A phenylalanine sits in a loop of the target, a bacterial XRE family transcriptional regulator, and side chains from three helices of a 91-residue minibinder gather around it. The structures described here, and every verdict on whether a mutation strengthens, weakens or preserves binding, are computed rather than measured.

Target sequence: MRLLLIEDHHDIAANIAESFQARGGSVVEHASDGETGLQMALGRHYDVIVLDLMLPRLDGLSLCRRLRQAGHTRVPVLMLTAKDLLADKIEGFEAGADDYLVKPFSLAELDVRIKALVRRANLPESARVLGIGDLRFDLDTLEAERGGESLKLNPTTRRLLVLLLQNANRVVTRAELERELWGDQPPQGDFLRAHMHALRAAIDKNFSVKLLHTIHGTGYRLSAEPSRP

Starting binder: MNEKEFLEAWKELQKKGHKFLKQYYAAHGSGSIRLNKEQKNIAQILLDSYDQETKEEISEAMIKGRTIEEKAHQEFLEALKRFRKVSEENN

This is the structural model for those sequences.
């Protein structure tokens, strides 16, 4: 995957680039102003453009508008904004944006939205929905439901659920889950346990059949079958 | 047994983190209070744990702007320290 990141804040850009490059198979190119970003977007194919609206020299709305006018109408554009004002959102859609993310945002939320945009642009819908038992997750809308009831997830529990669903009926180790969330630098403290508690509350608390199972000392498993010793 | 204590420490960290992060992001780098690289990572982890309404409160605070209260900063750091200690005691 080739990502163009147009963001003038160096620390934000470095964090995003490090997150995507650590996974392999992704190339992140960075522009720190709108004019440079536009020249790069016009000069090369990108699978997705992440675009800050508040840029020096050429603002992000103007950039997106010019990109679309130049015939680059299919590349997904995710806009980063500090504003939730109606005018900015309307102008963004009129300029050709595909999705928005309001600052402050998490790297996990950014990752999930980028992957959804790229998947929809490039693939048939045959692998769009993951499921086990009565639990369903739509990889394009990022919505989860169980037994027809909508589930409330946060960016971390969403990423954990997707990994567990992709490995349904198999134990996913703590190390695998921590690597998905934090790469090679897991934080000090048992943040994984805290997030798993939140995930269990979201998907299992109100249901008689429990899908999320703790495999003590090893990891977690998503299964419609009862946990085993 | 220690599950209740662990979850209470986590909830306190989320609460103190939310109060501090509203101020931290609203300050836009002004003032003397800084997070080191590891603490910035913790801030991202906390953001990933909040629901949409809670994150919107932080976004609204960024529009208004403000300074960081030293008390909010210290309470966040104390909650993080306690969460880490309880994490170790329950392993």
């Amino acid at each position: 995957m080739r990502l163009l990141l147009i963001e003038d804040h160096h620390d934000i850009a470095a964090n995003i680039a490090e997150s995507f490059q650590a996974r392999g198979g992704s190339v992140v190119e960075h522009a720190s102003d709108g004019e440079t970003g536009l020249q790069m977007a016009l000069g090369r194919h990108y699978d997705v453009i992440v675009l800050d609206l508040m840029l020096p020299r050429l603002d992000g709305l103007s950039l997106c508008r010019r990109l679309r006018q130049a015939g680059h109408t299919r590349v997904p554009v995710l806009m980063l904004t500090a504003k939730d004002l109606l005018a900015d959102k309307i102008e963004g859609f009129e300029a050709g944006a595909d999705d928005y993310l309001v600052k402050p945002f998490s790297l996990a939320e950014l990752d999930v939205r980028i992957k959804a945009l790229v998947r929809r642009a490039n693939l048939p819908e045959s692998a769009r929905v993951l499921g086990i038992g009565d639990l369903r997750f739509d990889l394009d809308t990022l919505e989860a439901e169980r037994g027809g009831e909508s589930l409330k997830l946060n960016p971390t529990t969403r990423r954990l659920l997707v990994l567990l669903l992709q490995n349904a009926n198999r134990v996913v180790t703590r190390a695998e889950l921590e690597r998905e969330l934090w790469g090679d630098q897991p934080p000090q403290g048992d943040f994984l346990r805290a997030h798993m508690h939140a995930l269990r509350a979201a998907i299992d608390k109100n249901f008689s059949v429990k899908l999320l199972h703790t495999i003590h000392g090893t990891g977690y498993r998503l299964s419609a079958e009862p946990s085993r010793p | 047994m220690n599950e209740k204590e662990f979850l209470e420490a986590w909830k306190e960290l989320q609460k103190k983190g939310h109060k501090f992060l509203k101020q931290y992001y609203a300050a836009h780098g002004s003032g003397s209070i800084r997070l080191n690289k590891e603490q910035k990572n913790i801030a991202q982890i906390l953001l990933d744990s909040y629901d949409q309404e809670t994150k919107e409160e932080i976004s609204e605070a960024m529009i208004k702007g403000r300074t960081i209260e030293e008390k909010a900063h210290q309470e966040f750091l104390e909650a993080l320290k306690r969460f880490r200690k309880v994490s170790e005691e329950n392993n």

That phenylalanine is the target's F191, surrounded by the binder's W10, L13, I42, I45 and F83. Other parts of the binder meet the target around P104 and T156. Each mutant is built on the running best, initially the starting binder, and compared with it.

What is the binding consequence of D to I at position 48 with Y to I at position 50?

Prediction: Greatly reduced binding. In helix 2, the binder's D48 hydrogen-bonds to the target's S106 and T156, while the loop residue Y50 only grazes N154 and P155. The mutant cannot be placed reliably on the target. A branched, nonpolar side chain may fit poorly at 48, but the two mutations cannot be separated.

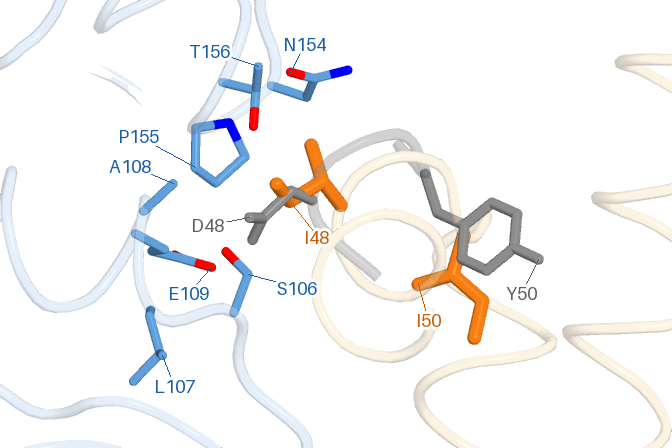
D to I at position 48 and Y to I at position 50, with old side chains gray, new ones orange and target residues, including S106, P155 and T156, blue. Here and below, any dashes link polar atoms that lie close in one sampled model; some don't hold up in repeat predictions, and the text doesn't count them.

What does L to D at position 7 do to binding?

Prediction: It severely impairs binding. L7, in binder helix 1, rests against the target's H197, and aspartate yields no dependable model of the complex. A short, charged side chain probably cannot replace leucine's nonpolar surface against the ring.

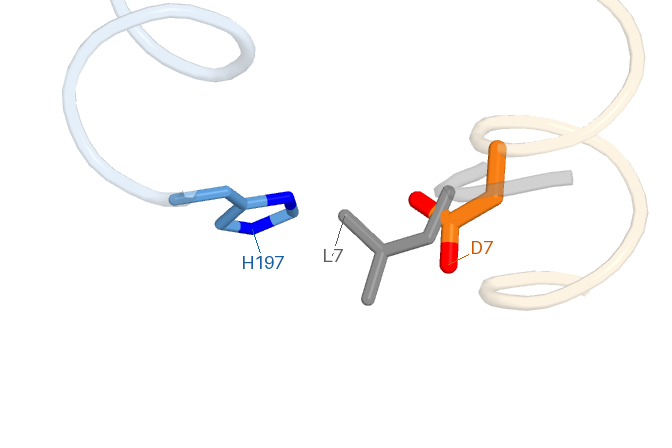
L to D at position 7, beside the target's H197.

Should K to M at position 55 go into the affinity-maturation round?

Prediction: Yes; it seems to boost binding. This helix 3 position trades a salt bridge with the target's E109 for packing against F105. The binder's L47 leaves P104, but its Q44 reaches L107, and D48 adds hydrogen bonds to the backbone of L107 and A108. Flexible, nonpolar methionine suits an aromatic neighbour, which may outweigh the lost charge pair. The mutation is carried forward.

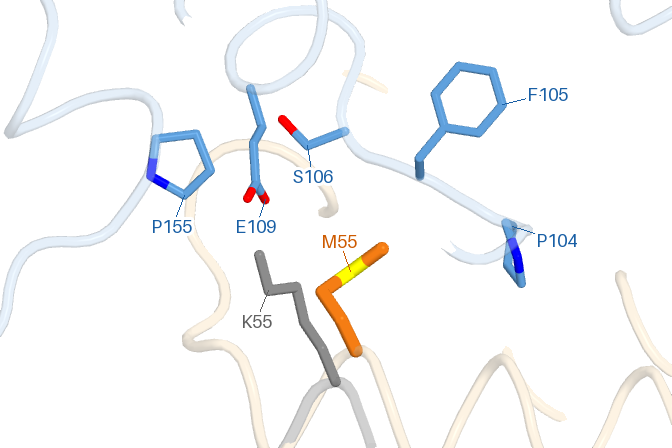
K to M at position 55, near the target's F105 and E109.

How does binding respond to I to V at position 45?

Prediction: Reduced binding. From helix 2, I45 touches the target's W182, P187 and F191. Valine, one carbon smaller, keeps the last two but no longer reaches W182, probably leaving this hydrophobic patch underfilled.

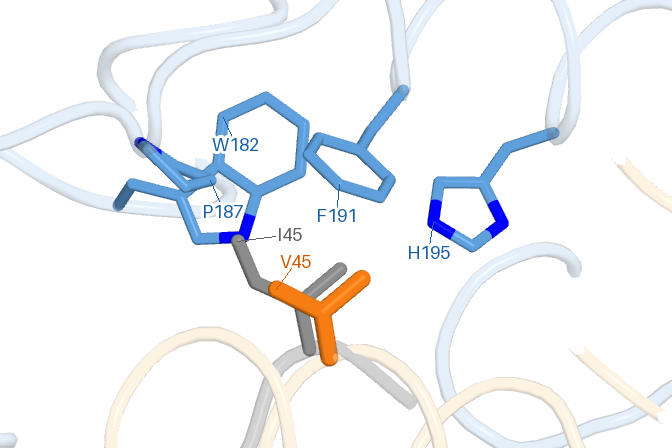
I to V at position 45, among the target's W182, P187 and F191.

What do E to T at position 3 and F to E at position 83 do together?

Prediction: They severely impair binding. The binder's E3, in helix 1, forms a salt bridge with R193, and its F83, in helix 4, lies against G189, D190, F191 and A194. No trustworthy arrangement emerges for the mutant. An acid beside the target's D190 and F191 is a plausible cause, though neither mutation is tested alone.

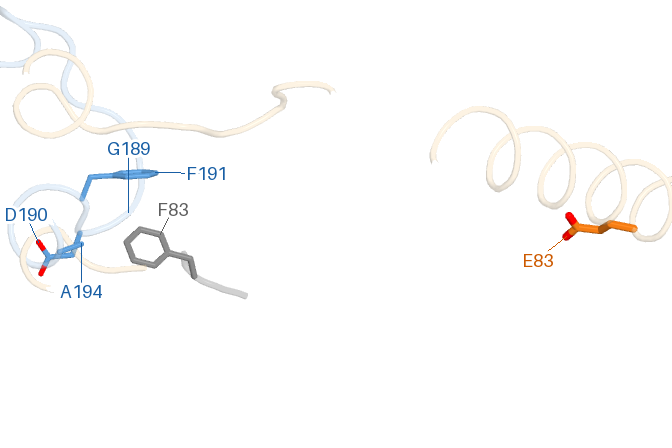
F to E at position 83, with the mutant laid onto the earlier design's pose near the target's D190 and F191.

Should Y to L at position 50 and S to Y at position 87 be taken forward?

Prediction: Optional; binding seems unaffected. Leucine at 50 brushes the target's N154 and P155, as tyrosine does. In helix 4, Y87 still touches the target's D190 but gives up serine's hydrogen bond to that backbone and its contact with G189. The binder's E60 also leaves K83. These contacts may be dispensable, or their loss offset. The running best stays as it is.

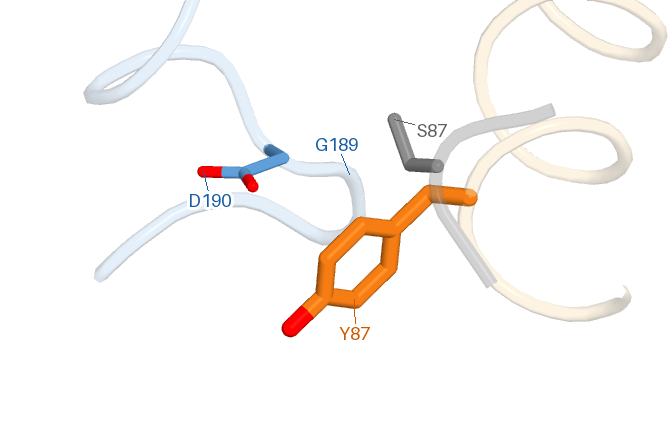
S to Y at position 87, beside the target's G189 and D190.

What is the consequence of F to Y at position 6?

Prediction: Essentially unaltered binding. In helix 1, F6 lies against the target's D190, R193 and A194. Tyrosine keeps the packing with the last two and hydrogen-bonds to the backbone of D190 and A194, while the binder's L13 loses F191 and its F83 loses G189. Gains and losses may cancel, and F6 is retained.

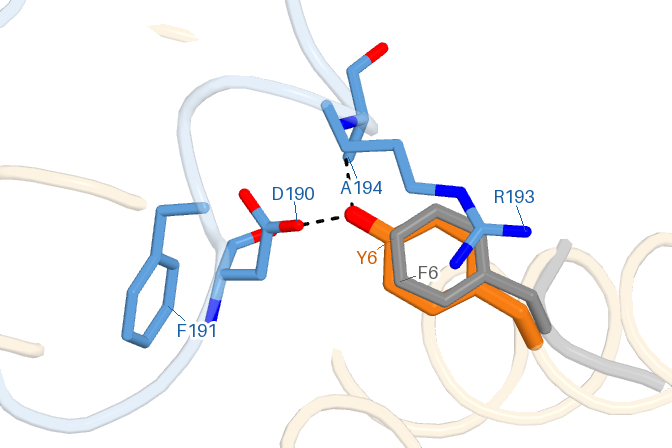
F to Y at position 6, near the target's D190, R193 and A194.

What does S to Q at position 59 do to binding?

Prediction: It enhances binding. In helix 3, S59 hydrogen-bonds to the backbone of the target's K103. The longer glutamine instead bonds to the backbone of V102 and P104 and packs against both, and the binder's M62 gains contact with K103. This closer fit apparently outweighs the binder's E60 leaving K83 and its F83 leaving G189 and D190. Q59 joins the running best.

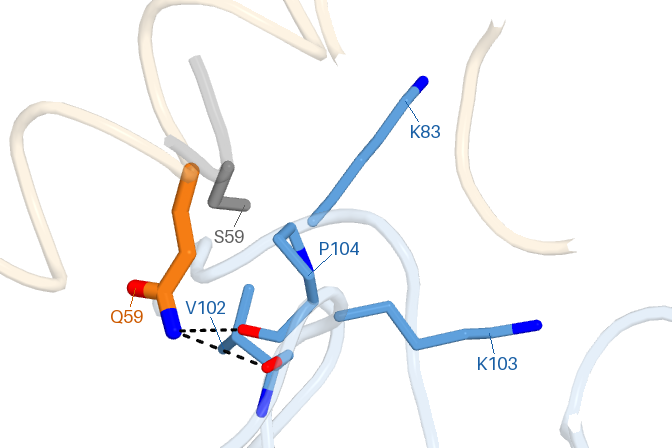
S to Q at position 59, beside the target's V102, K103 and P104.

Does K to D at position 40 belong in the maturation round?

Prediction: No; it seems to undermine binding. K40, in helix 2, forms a salt bridge with the target's D11, whereas aspartate hydrogen-bonds to N15. The binder's F83 gains contact with the F191 loop, and its M62 loses K103. Giving up a positive charge opposite an acid is the likely cost.

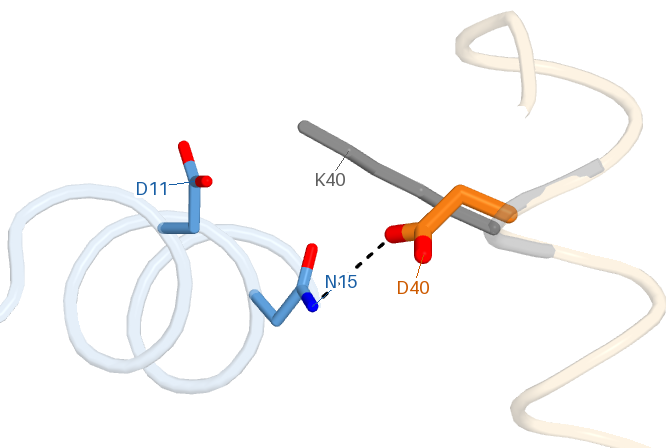
K to D at position 40, with the target's D11 and N15.

What follows from S to W at position 30 with K to H at position 40?

Prediction: Reduced binding. The binder's loop residue S30 scarcely reaches the target, but tryptophan spreads over I12, K103, P104 and F105, and the binder's I33 also meets I12. H40 replaces the D11 salt bridge with packing and a hydrogen bond at N15. Since aspartate at 40 also loses that bridge, it is a reasonable suspect, although tryptophan's own effect is unknown.

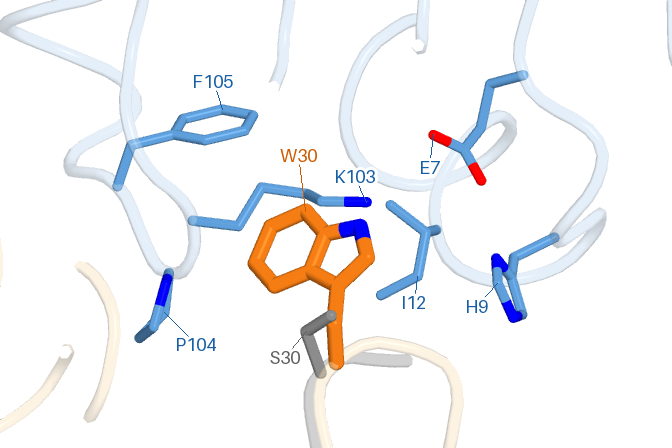
S to W at position 30, near the target's I12, K103, P104 and F105.

What does M to Y at position 62 do to binding?

Prediction: It greatly enhances binding. Both side chains reach from helix 3 to the target's K103 and P104, so the partners alone do not explain the gain. A flat aromatic ring may cover the proline and the lysine's hydrocarbon stem better. The binder's E60 also regains K83, and its F83 regains G189 and D190. This mutant becomes the running best.

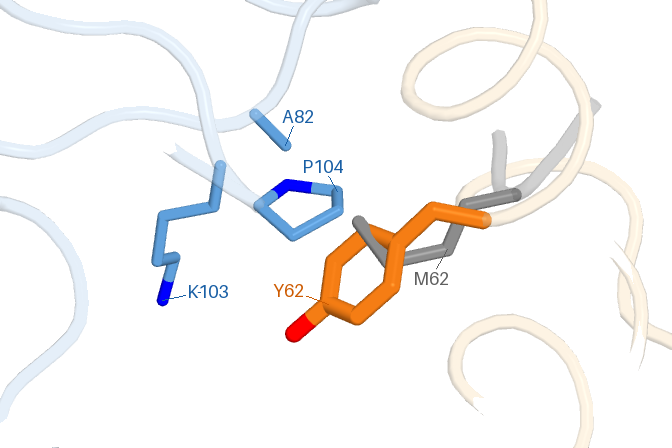
M to Y at position 62, with the target's A82, K103 and P104.

Should Y to Q at position 62 go into the maturation round?

Prediction: No; it seems to undermine binding badly. Glutamine touches the target's P104 but not K103. The binder's I58 also loses P104, and its F83 loses G189 and D190. A narrower, polar side chain seems unable to supply the broad surface this spot favors.

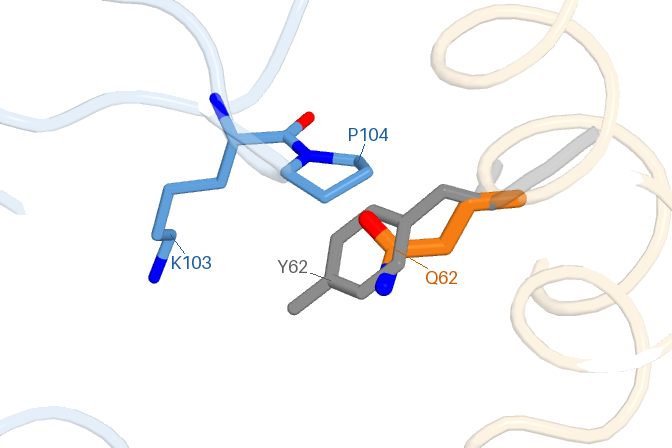
Y to Q at position 62, beside the target's K103 and P104.

How does binding respond to E to R at position 56 with S to D at position 87?

Prediction: Reduced binding. E56, in helix 3, only skims the target's K83, and arginine finds no lasting partner. D87 keeps serine's contacts but brings a negative charge close to the target's D190. Elsewhere, the binder's K37 loses a salt bridge with E18, its E60 leaves K83, and its I63 shifts from D84 to A82. Repulsion at 87 is plausible, but either mutation could contribute.

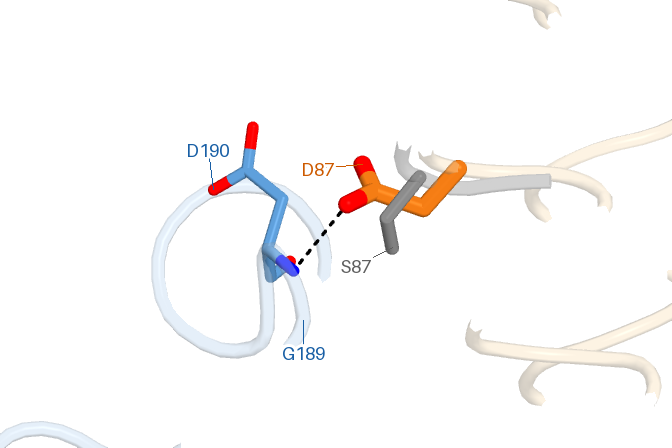
S to D at position 87, beside the target's G189 and D190.

What do E to W at position 3 and Y to W at position 62 do together?

Prediction: They leave binding about the same. W3 leans on the target's R193 in place of the salt bridge, and W62 keeps K103 and P104 while adding A82. Another aromatic ring appears acceptable at 62, unless the two mutations offset each other. The running best keeps E3 and Y62.

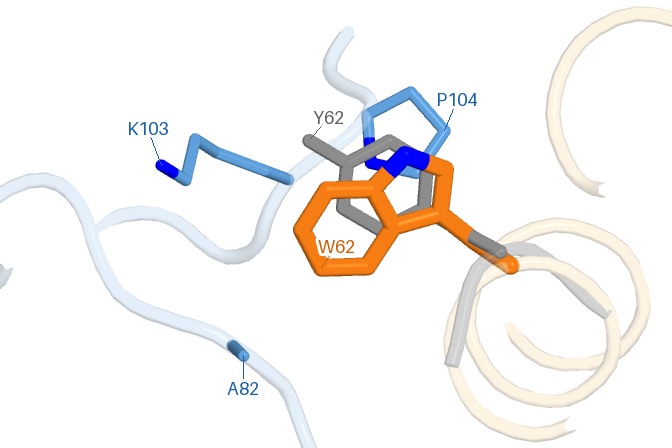
Y to W at position 62, with the target's A82, K103 and P104.

Should D to N at position 48 and Y to H at position 50 be taken forward?

Prediction: No; they seem to undermine binding. Asparagine keeps the links to the target's S106 and T156 and still touches A108, but loses the hydrogen bonds to the backbone of L107 and A108. Histidine at 50 remains at the fringe. An amide may accept those bonds less well than a carboxylate, though this pair does not isolate the cause.

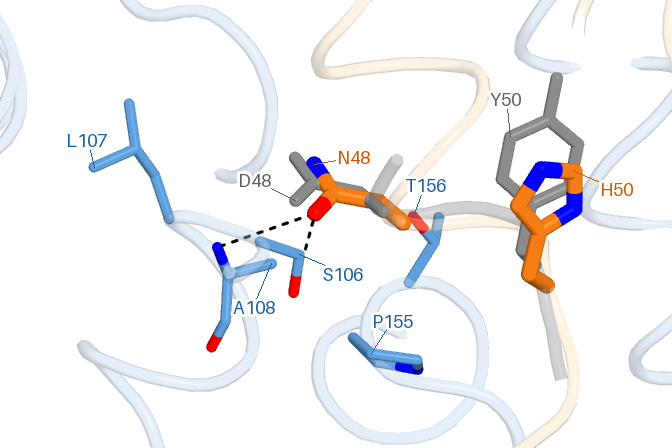
D to N at position 48 and Y to H at position 50, near the target's S106, L107, A108 and T156.

What is the binding consequence of N to Q at position 41 with D to G at position 48?

Prediction: Enhanced binding. In helix 2, N41 has no stable partner, while the longer glutamine hydrogen-bonds to the backbone of the target's Q185 and rests on P187. Glycine gives up aspartate's side-chain contacts but keeps the main-chain bonds to T156. The binder's Q44 and L47 now touch S106, perhaps using the freed space, while its K37 loses the E18 salt bridge. Neither mutation can be credited alone, and both are carried forward.

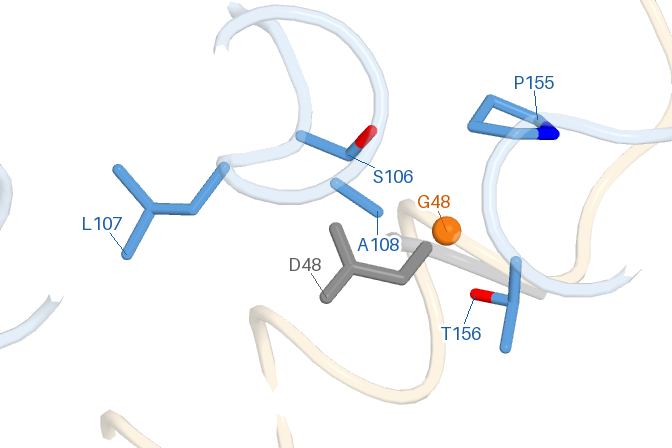
D to G at position 48, near the target's S106, A108 and T156.

Does E to F at position 88 belong in the maturation round?

Prediction: Optional; binding seems unaffected. In the running best, E88 of helix 4 makes only glancing contact with the target's Q188, and phenylalanine settles on nothing. The position probably contributes little, and E88 stays.

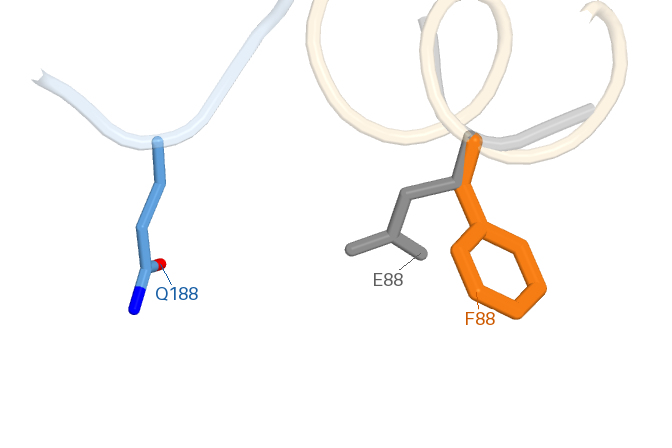
E to F at position 88, near the target's Q188.

The best design overall combines N to Q at position 41, D to G at 48, K to M at 55, S to Q at 59 and M to Y at 62. It is predicted to bind far better than the starting binder, and its interface is modelled with confidence.

Final binder: MNEKEFLEAWKELQKKGHKFLKQYYAAHGSGSIRLNKEQKQIAQILLGSYDQETMEEIQEAYIKGRTIEEKAHQEFLEALKRFRKVSEENN

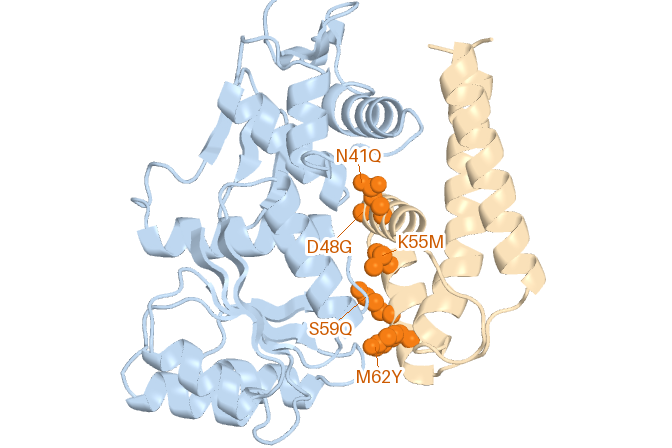
The whole final complex, with the target pale blue, the binder pale orange and side chains that differ from the start as orange spheres.

What, then, does this target want from a binder? Around its F191 and the neighbouring helix, the predictions favor a hydrophobic face: aromatic rings at binder positions 6, 10 and 83, leucine at 7, and an isoleucine at 45 that reaches W182. Along the target's V102 to F105, they favor methionine at 55, a glutamine at 59 that bonds to the backbone and, above all, an aromatic ring at 62. They also favor lysine at 40 opposite the target's D11, and glutamine at 41 paired with glycine at 48, whose main chain holds T156.

The predictions argue against acids at binder positions 7 and 40, a shorter side chain at 45 and glutamine at 62. Less certainly, because the evidence comes from paired mutations, they also disfavor histidine at 40, isoleucine or asparagine at 48, and acids at 83 or 87 beside the target's D190.